Designing a minibinder against bacterial cysteinyl-tRNA synthetase

The target is a bacterial cysteinyl-tRNA synthetase, possibly a single domain of it. The binding site is largely helical, with nonpolar side chains alongside several lysines and arginines.

Target sequence: MKNKIIEGQLTFSFTEPNATKYDEWSFYRNQFNAVCGGTKAVDLLYLEQQNFWLIEIKDYRQHTRTKTIDLADEIALKVRDTLAGLVAAQVNANEQIERDFAKEALKKKRIRVVLHLEQPIHTSRLFPRAINPADVKLKLRQKVRAIDTHPLVVDQKNKMLWSVT

Starting binder, 84 residues: GDRDDRRRRRRQRYNNRIKDILKEMGRELDQLGARVALDDDEDDEALEDELQELIQRFARKVIDVVREARREDRRDDRRDRRRR

Computed backbone of the complex, before any changes:
Amino acid sequence: MKNKIIEGQLTFSFTEPNATKYDEWSFYRNQFNAVCGGTKAVDLLYLEQQNFWLIEIKDYRQHTRTKTIDLADEIALKVRDTLAGLVAAQVNANEQIERDFAKEALKKKRIRVVLHLEQPIHTSRLFPRAINPADVKLKLRQKVRAIDTHPLVVDQKNKMLWSVT
Amino acid sequence: GDRDDRRRRRRQRYNNRIKDILKEMGRELDQLGARVALDDDEDDEALEDELQELIQRFARKVIDVVREARREDRRDDRRDRRRR
């Protein structure tokens, strides 16, 4: 697995080489999505000694959000679909590396949900009013309570177990 | 032919069973979340244990489907050899 991952204009640097882009897995693209149709996936998975982290990335610095689904609802759906996908992947993924990652991830007792949210510094008619991270966090907590009672909404300024540049 | 049709139908049943198991998992996650919202005294460790049990139960269901599909393949292989 990788120590650094690039998503769009962001580079995530992890202290442990146990991060992966789940939506790029052969399993997700060629086996799971084709079978179940329309399944959602979070962007990044990260395993460290204590926790299994699911990380969704939304970068609105250059493009406004155009989706009509509530942001917290979208993330919750991606988290649940990802967990379901990993349940299947630990047995049915053709790639051993993906099977092994899924098995290790699902053994972790603590699952953590993170929205990495980047927004423009200014608000204007050309740059829509900023999403309130506290409001999103409150809604997200309600929707993923069975999985993580304390999900996080963060940006580059927040200290995490990884750095983002 | 008849052999190709049987194999196609079996693979479709296998795929449908996997889909059903994963949809059931989603519903049970929703139910667990609803119970947590109603129980102010629930220990976070107990909730983590319930989630882990749910995940492992559904993992076993997927394993059983895969094992059953492999047994069906072996039976069809024996049947096909007898016809030759």

The binder begins with two helices against the site. In the first, L22 and M25 cover the area around target A84, and D30 pairs with target R80. In the second, L51 and I55 meet target I147 and L106. Each round mutates the incumbent, the best design so far. All structures and outcomes here are computed predictions, not laboratory measurements.

Round 1. What happens to predicted affinity when K19V, Q52W and V66L are introduced into the binder?

Result: Predicted affinity falls sharply, and the starting design stays. Binder Q52 had hydrogen-bonded to the backbone of target L106, while K19 and V66 only grazed the site. The variant cannot be placed reliably, so its contacts cannot show which mutation is responsible.

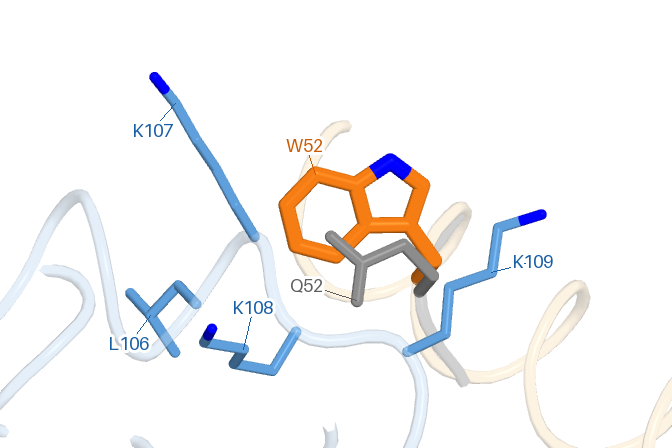
Q52W, overlaid on the earlier pose near target L106, K107, K108 and K109, with the old side chain gray, the new one orange and target residues blue. Dashes in these pictures mark polar contacts in a single prediction; a bond that most other predictions lack is treated as absent in the text.

Round 2. Does the E48N variant lose affinity for the target?

Result: No, it gains greatly in predicted affinity and becomes the incumbent. A salt bridge to target R110 gives way to light contact with target K109 and R110, and binder Q52 loses its bond to target L106. However, binder L22, L38 and D44 gain contacts with target V87, R145 and T149, respectively. The shorter, neutral side chain may let the whole binder settle better.

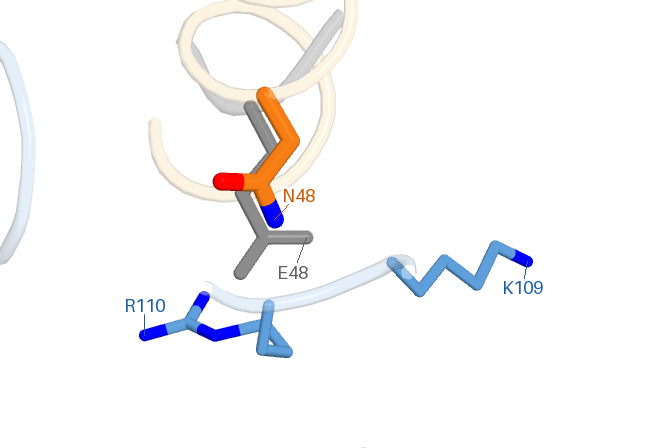
E48N beside target K109 and R110.

Round 3. Does V36Q weaken or strengthen binding?

Result: It weakens predicted binding and is dropped. Valine rested against target R145, which glutamine only brushes, and binder G33 and L38 also lose hold of that arginine. A compact nonpolar side chain probably fits better along the arginine's hydrocarbon stem.

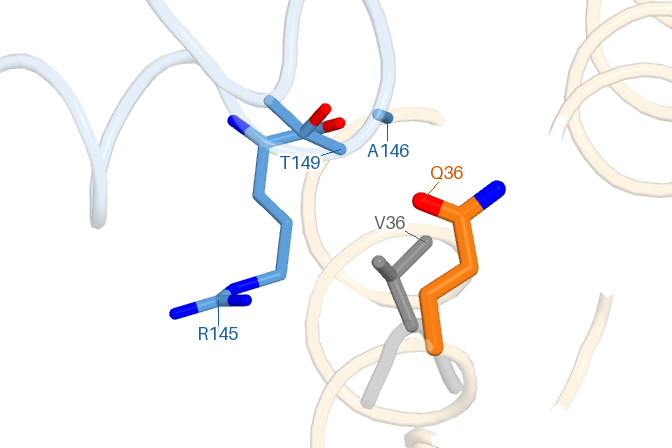
V36Q near target R145, A146 and T149.

Round 4. What happens to affinity with L29V and L32M?

Result: Predicted affinity falls, and neither is kept. Binder V29 makes firmer contact with target I147, and M32 still meets target A146. Binder G33 and L38 again let go of target R145, which may outweigh the gains.

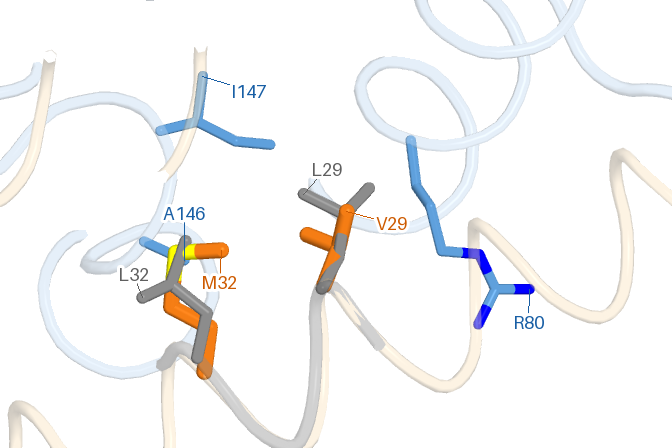
L29V and L32M with target R80, A146 and I147.

Round 5. Does the variant with Q52H and A59S lose affinity?

Result: No, predicted affinity rises, and both are carried forward. Histidine preserves the hydrogen bond that binder Q52 now makes to the backbone of target K108. Serine's hydroxyl adds one to target Q90, which alanine's methyl cannot offer. That bond is a plausible contributor, though the mutations are not tested separately.

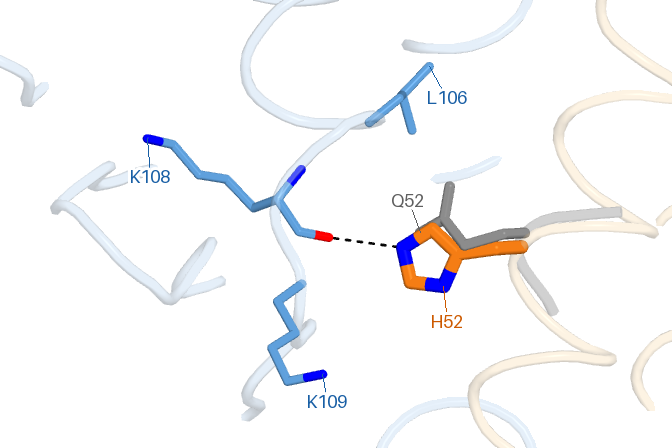
Q52H beside target L106, K108 and K109.

Round 6. Do M25R and N48H weaken or strengthen binding?

Result: They greatly weaken predicted binding, and the incumbent stands. In the incumbent, M25 lies against target L83, A84 and V87, while N48 now bonds to the backbone of target K109 and leans on R110. No dependable arrangement emerges for the variant. A charge on that nonpolar patch could be costly, as could disturbing the backbone bond.

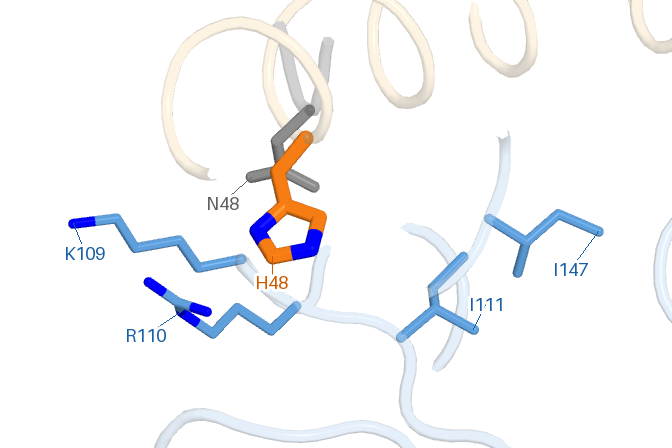
N48H with target K109, R110, I111 and I147.

Round 7. What happens to affinity when L38E and N48D are introduced?

Result: Predicted affinity falls, so both are discarded. Glutamate gives up leucine's contacts with target R141, R145 and T149. Aspartate trades the backbone bond to target K109 for a salt bridge with R110. As in round 2, the design with asparagine at binder position 48 beats the one with an acid, although L38E clouds this comparison.

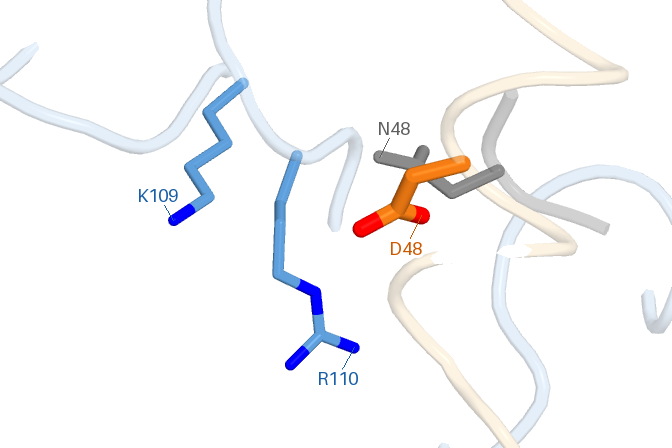
N48D beside target K109 and R110.

Round 8. Does the R27A variant lose affinity?

Result: No, predicted affinity is about the same, and the incumbent remains. The arginine only skimmed target R80, and alanine makes no lasting contact, so this side chain appears to contribute little.

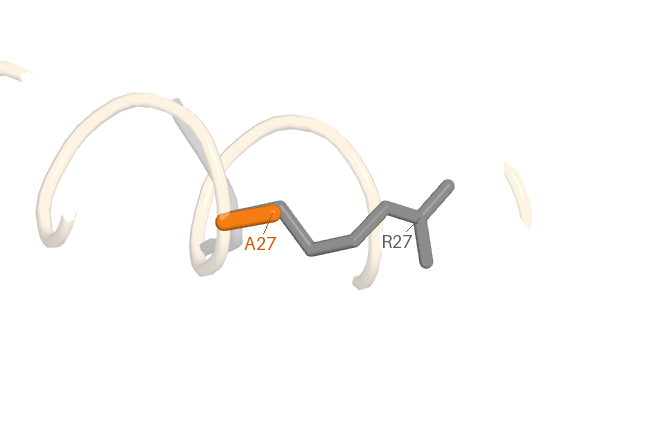
R27A, with no target residue close enough to draw.

Round 9. Do L32F and L38M weaken or strengthen binding?

Result: Neither; predicted binding is steady, and the pair is not adopted. Phenylalanine meets target A146 as leucine did, while methionine loses the contacts with target R141, R145 and T149. Either those are dispensable or something compensates, perhaps a new contact between binder L29 and target R80.

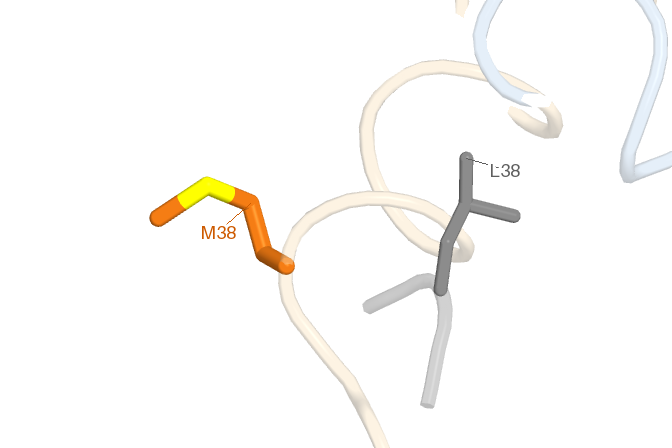
L38M, with the old binder overlaid on the new pose and no target residue near enough to draw.

Round 10. What happens to affinity with M25L, D30G and V66I?

Result: Predicted affinity drops steeply, and none is kept. Binder L25 retains target A84 but misses L83 and V87. Glycine removes the salt bridge to target R80 and may also loosen the helix. These losses seem to outweigh the added reach of binder I66 to target N92.

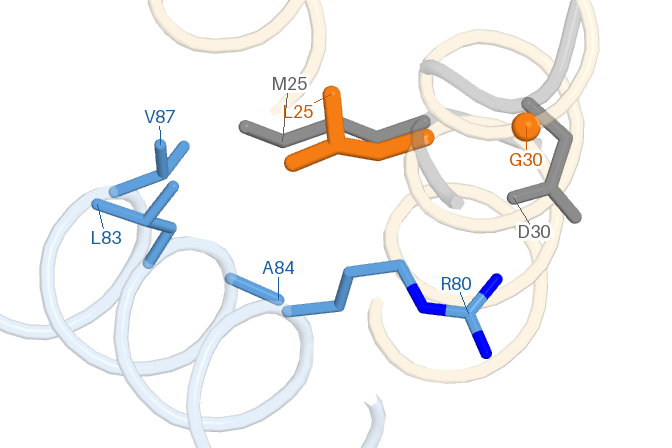
M25L and D30G with target R80, L83, A84 and V87.

Round 11. Does the L51W variant lose affinity?

Result: Yes, the predicted loss is large, and leucine stays. It nestles against target I147, whereas the tryptophan variant has no trustworthy placement. The double ring is probably too bulky for this space.

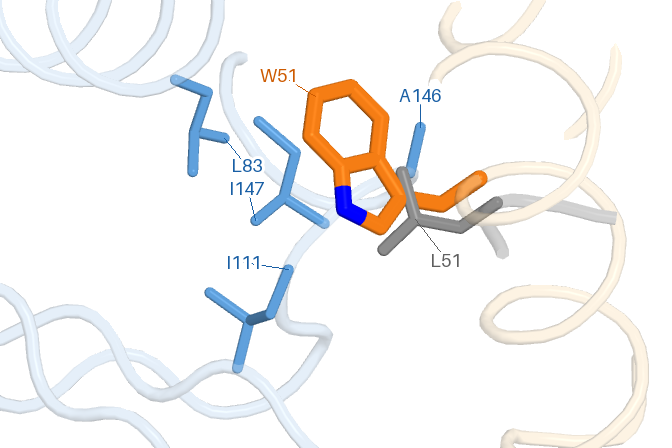
L51W among target L83, I111, A146 and I147.

Round 12. Do G26Q, L47D and H52Q weaken or strengthen binding?

Result: They weaken predicted binding severely and are dropped. Binder G26 bonded to target R80 through its backbone. Glutamine both bonds to and presses against that arginine, but binder D30 loses its salt bridge there, suggesting competition. Binder D47 gives up leucine's faint contacts, while Q52 keeps the backbone bond to target K108. The cost cannot be assigned to one mutation.

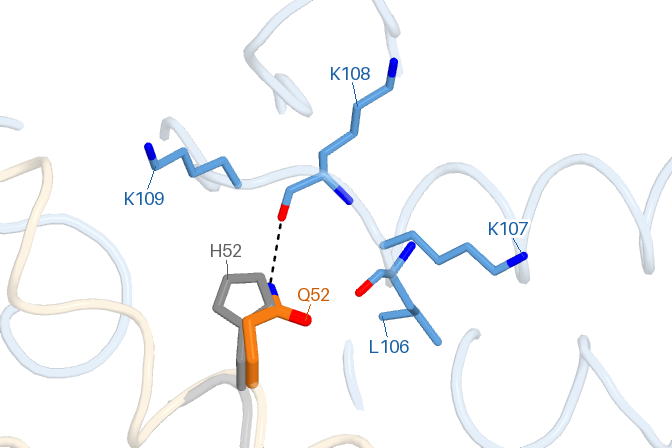
H52Q near target L106, K107, K108 and K109.

Round 13. What happens to affinity when M25F and L47I are introduced?

Result: Predicted affinity rises, giving a new incumbent. Phenylalanine covers target L83, A84 and V87, as methionine did, with a more rigid surface. Isoleucine turns a glancing contact with target A146 into close packing, and binder L22 reaches target A88. Either mutation may improve the nonpolar fit.

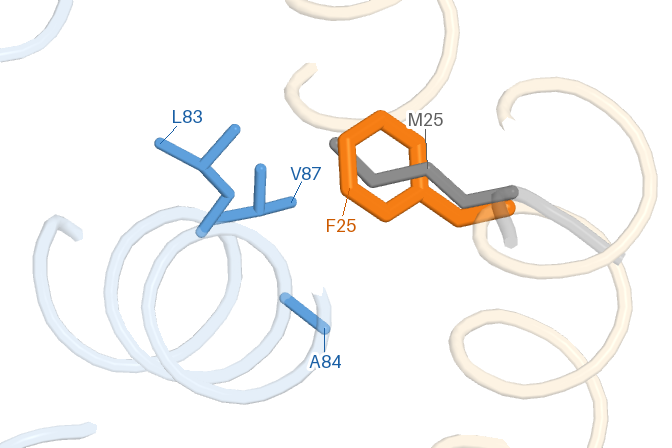
M25F against target L83, A84 and V87.

Round 14. Does the variant with D39Y and I55W lose affinity?

Result: Yes, it loses heavily in the prediction and is set aside. Tryptophan extends beyond target L106 to L83, V87 and I111, but binder F25 loses target V87 and binder L22 loses target A88. The big ring may crowd its neighbors. In the binder's loop, Y39 also forfeits aspartate's light contact with target R145.

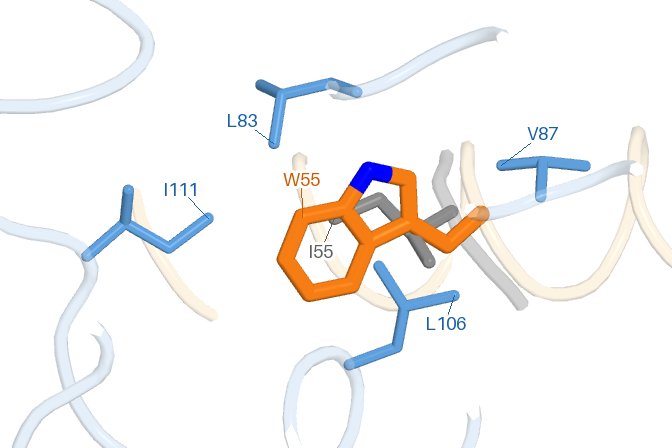
I55W among target L83, V87, L106 and I111.

Round 15. Do D2T, K19G and I63E weaken or strengthen binding?

Result: They strengthen predicted binding, and all join the incumbent. Binder position 2 stays off the interface, and E63 meets target V91 as isoleucine did. Glycine mostly gives up the packing that lysine had developed with target V35 and C36, while binder N15 gains target A34. With other contacts lost too, these changes do not clearly explain the improvement.

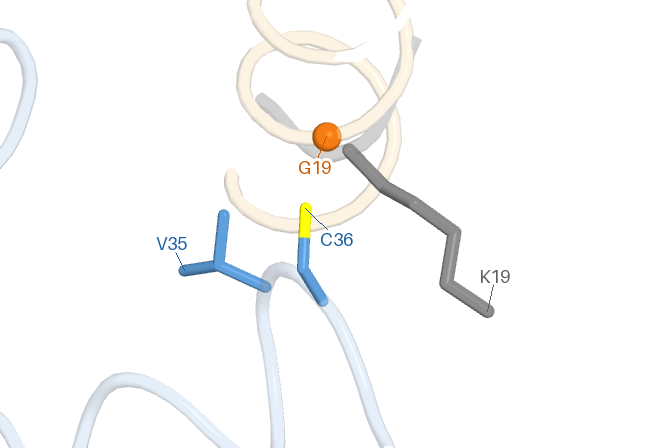
K19G beside target V35 and C36.

Round 16. What happens to affinity with I18S?

Result: Predicted affinity falls, and isoleucine stays. Small, polar serine hardly reaches target V35, where isoleucine sat snugly, and binder N15 loses target A34. A regained hydrogen bond from binder Y14 to target N92 apparently cannot compensate.

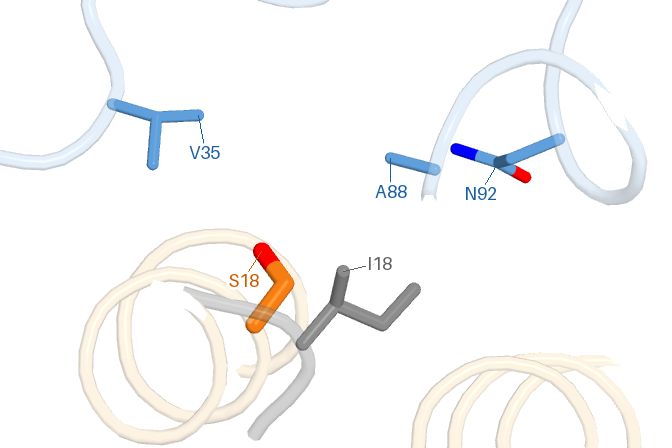
I18S near target V35, A88 and N92.

The best design overall comes from round 15. It carries D2T, K19G, M25F, L47I, E48N, Q52H, A59S and I63E, and is predicted to bind far better than the start, with a confidently modelled interface.

Final sequence: GTRDDRRRRRRQRYNNRIGDILKEFGRELDQLGARVALDDDEDDEAINDELHELIQRFSRKVEDVVREARREDRRDDRRDRRRR

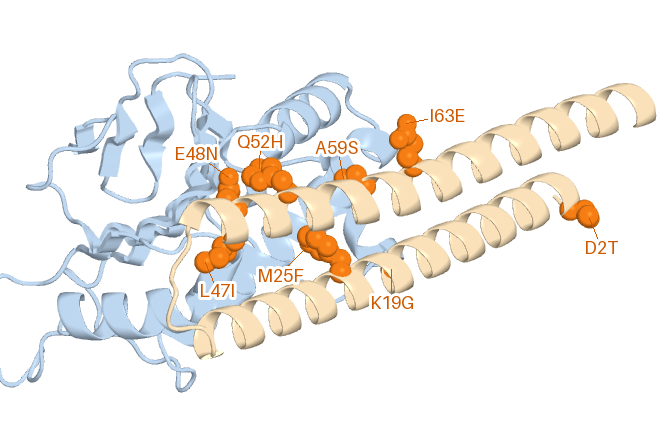
The final complex, with the target pale blue, the binder pale orange and side chains that differ from the start as orange spheres.

What does this target want from a binder? The predictions favor well-fitted nonpolar side chains: I18 against target V35, L22 and F25 over the patch around target A84 and V87, and V36 along target R145. Binder L32 and I47 cover target A146, while L51 and I55 meet target I147 and L106.

Among polar residues, the clearest preference is asparagine over glutamate at binder position 48, despite the positive target residues nearby. The favored design also pairs D30 with target R80, H52 with the backbone of target K108, and S59 with target Q90, though none is tested alone.

The predictions argue against tryptophan at binder position 51, serine at 18 and glutamine at 36. Less certainly, since other mutations accompany them, they disfavor tryptophan at 55, arginine or leucine at 25, and changes that break the D30 salt bridge.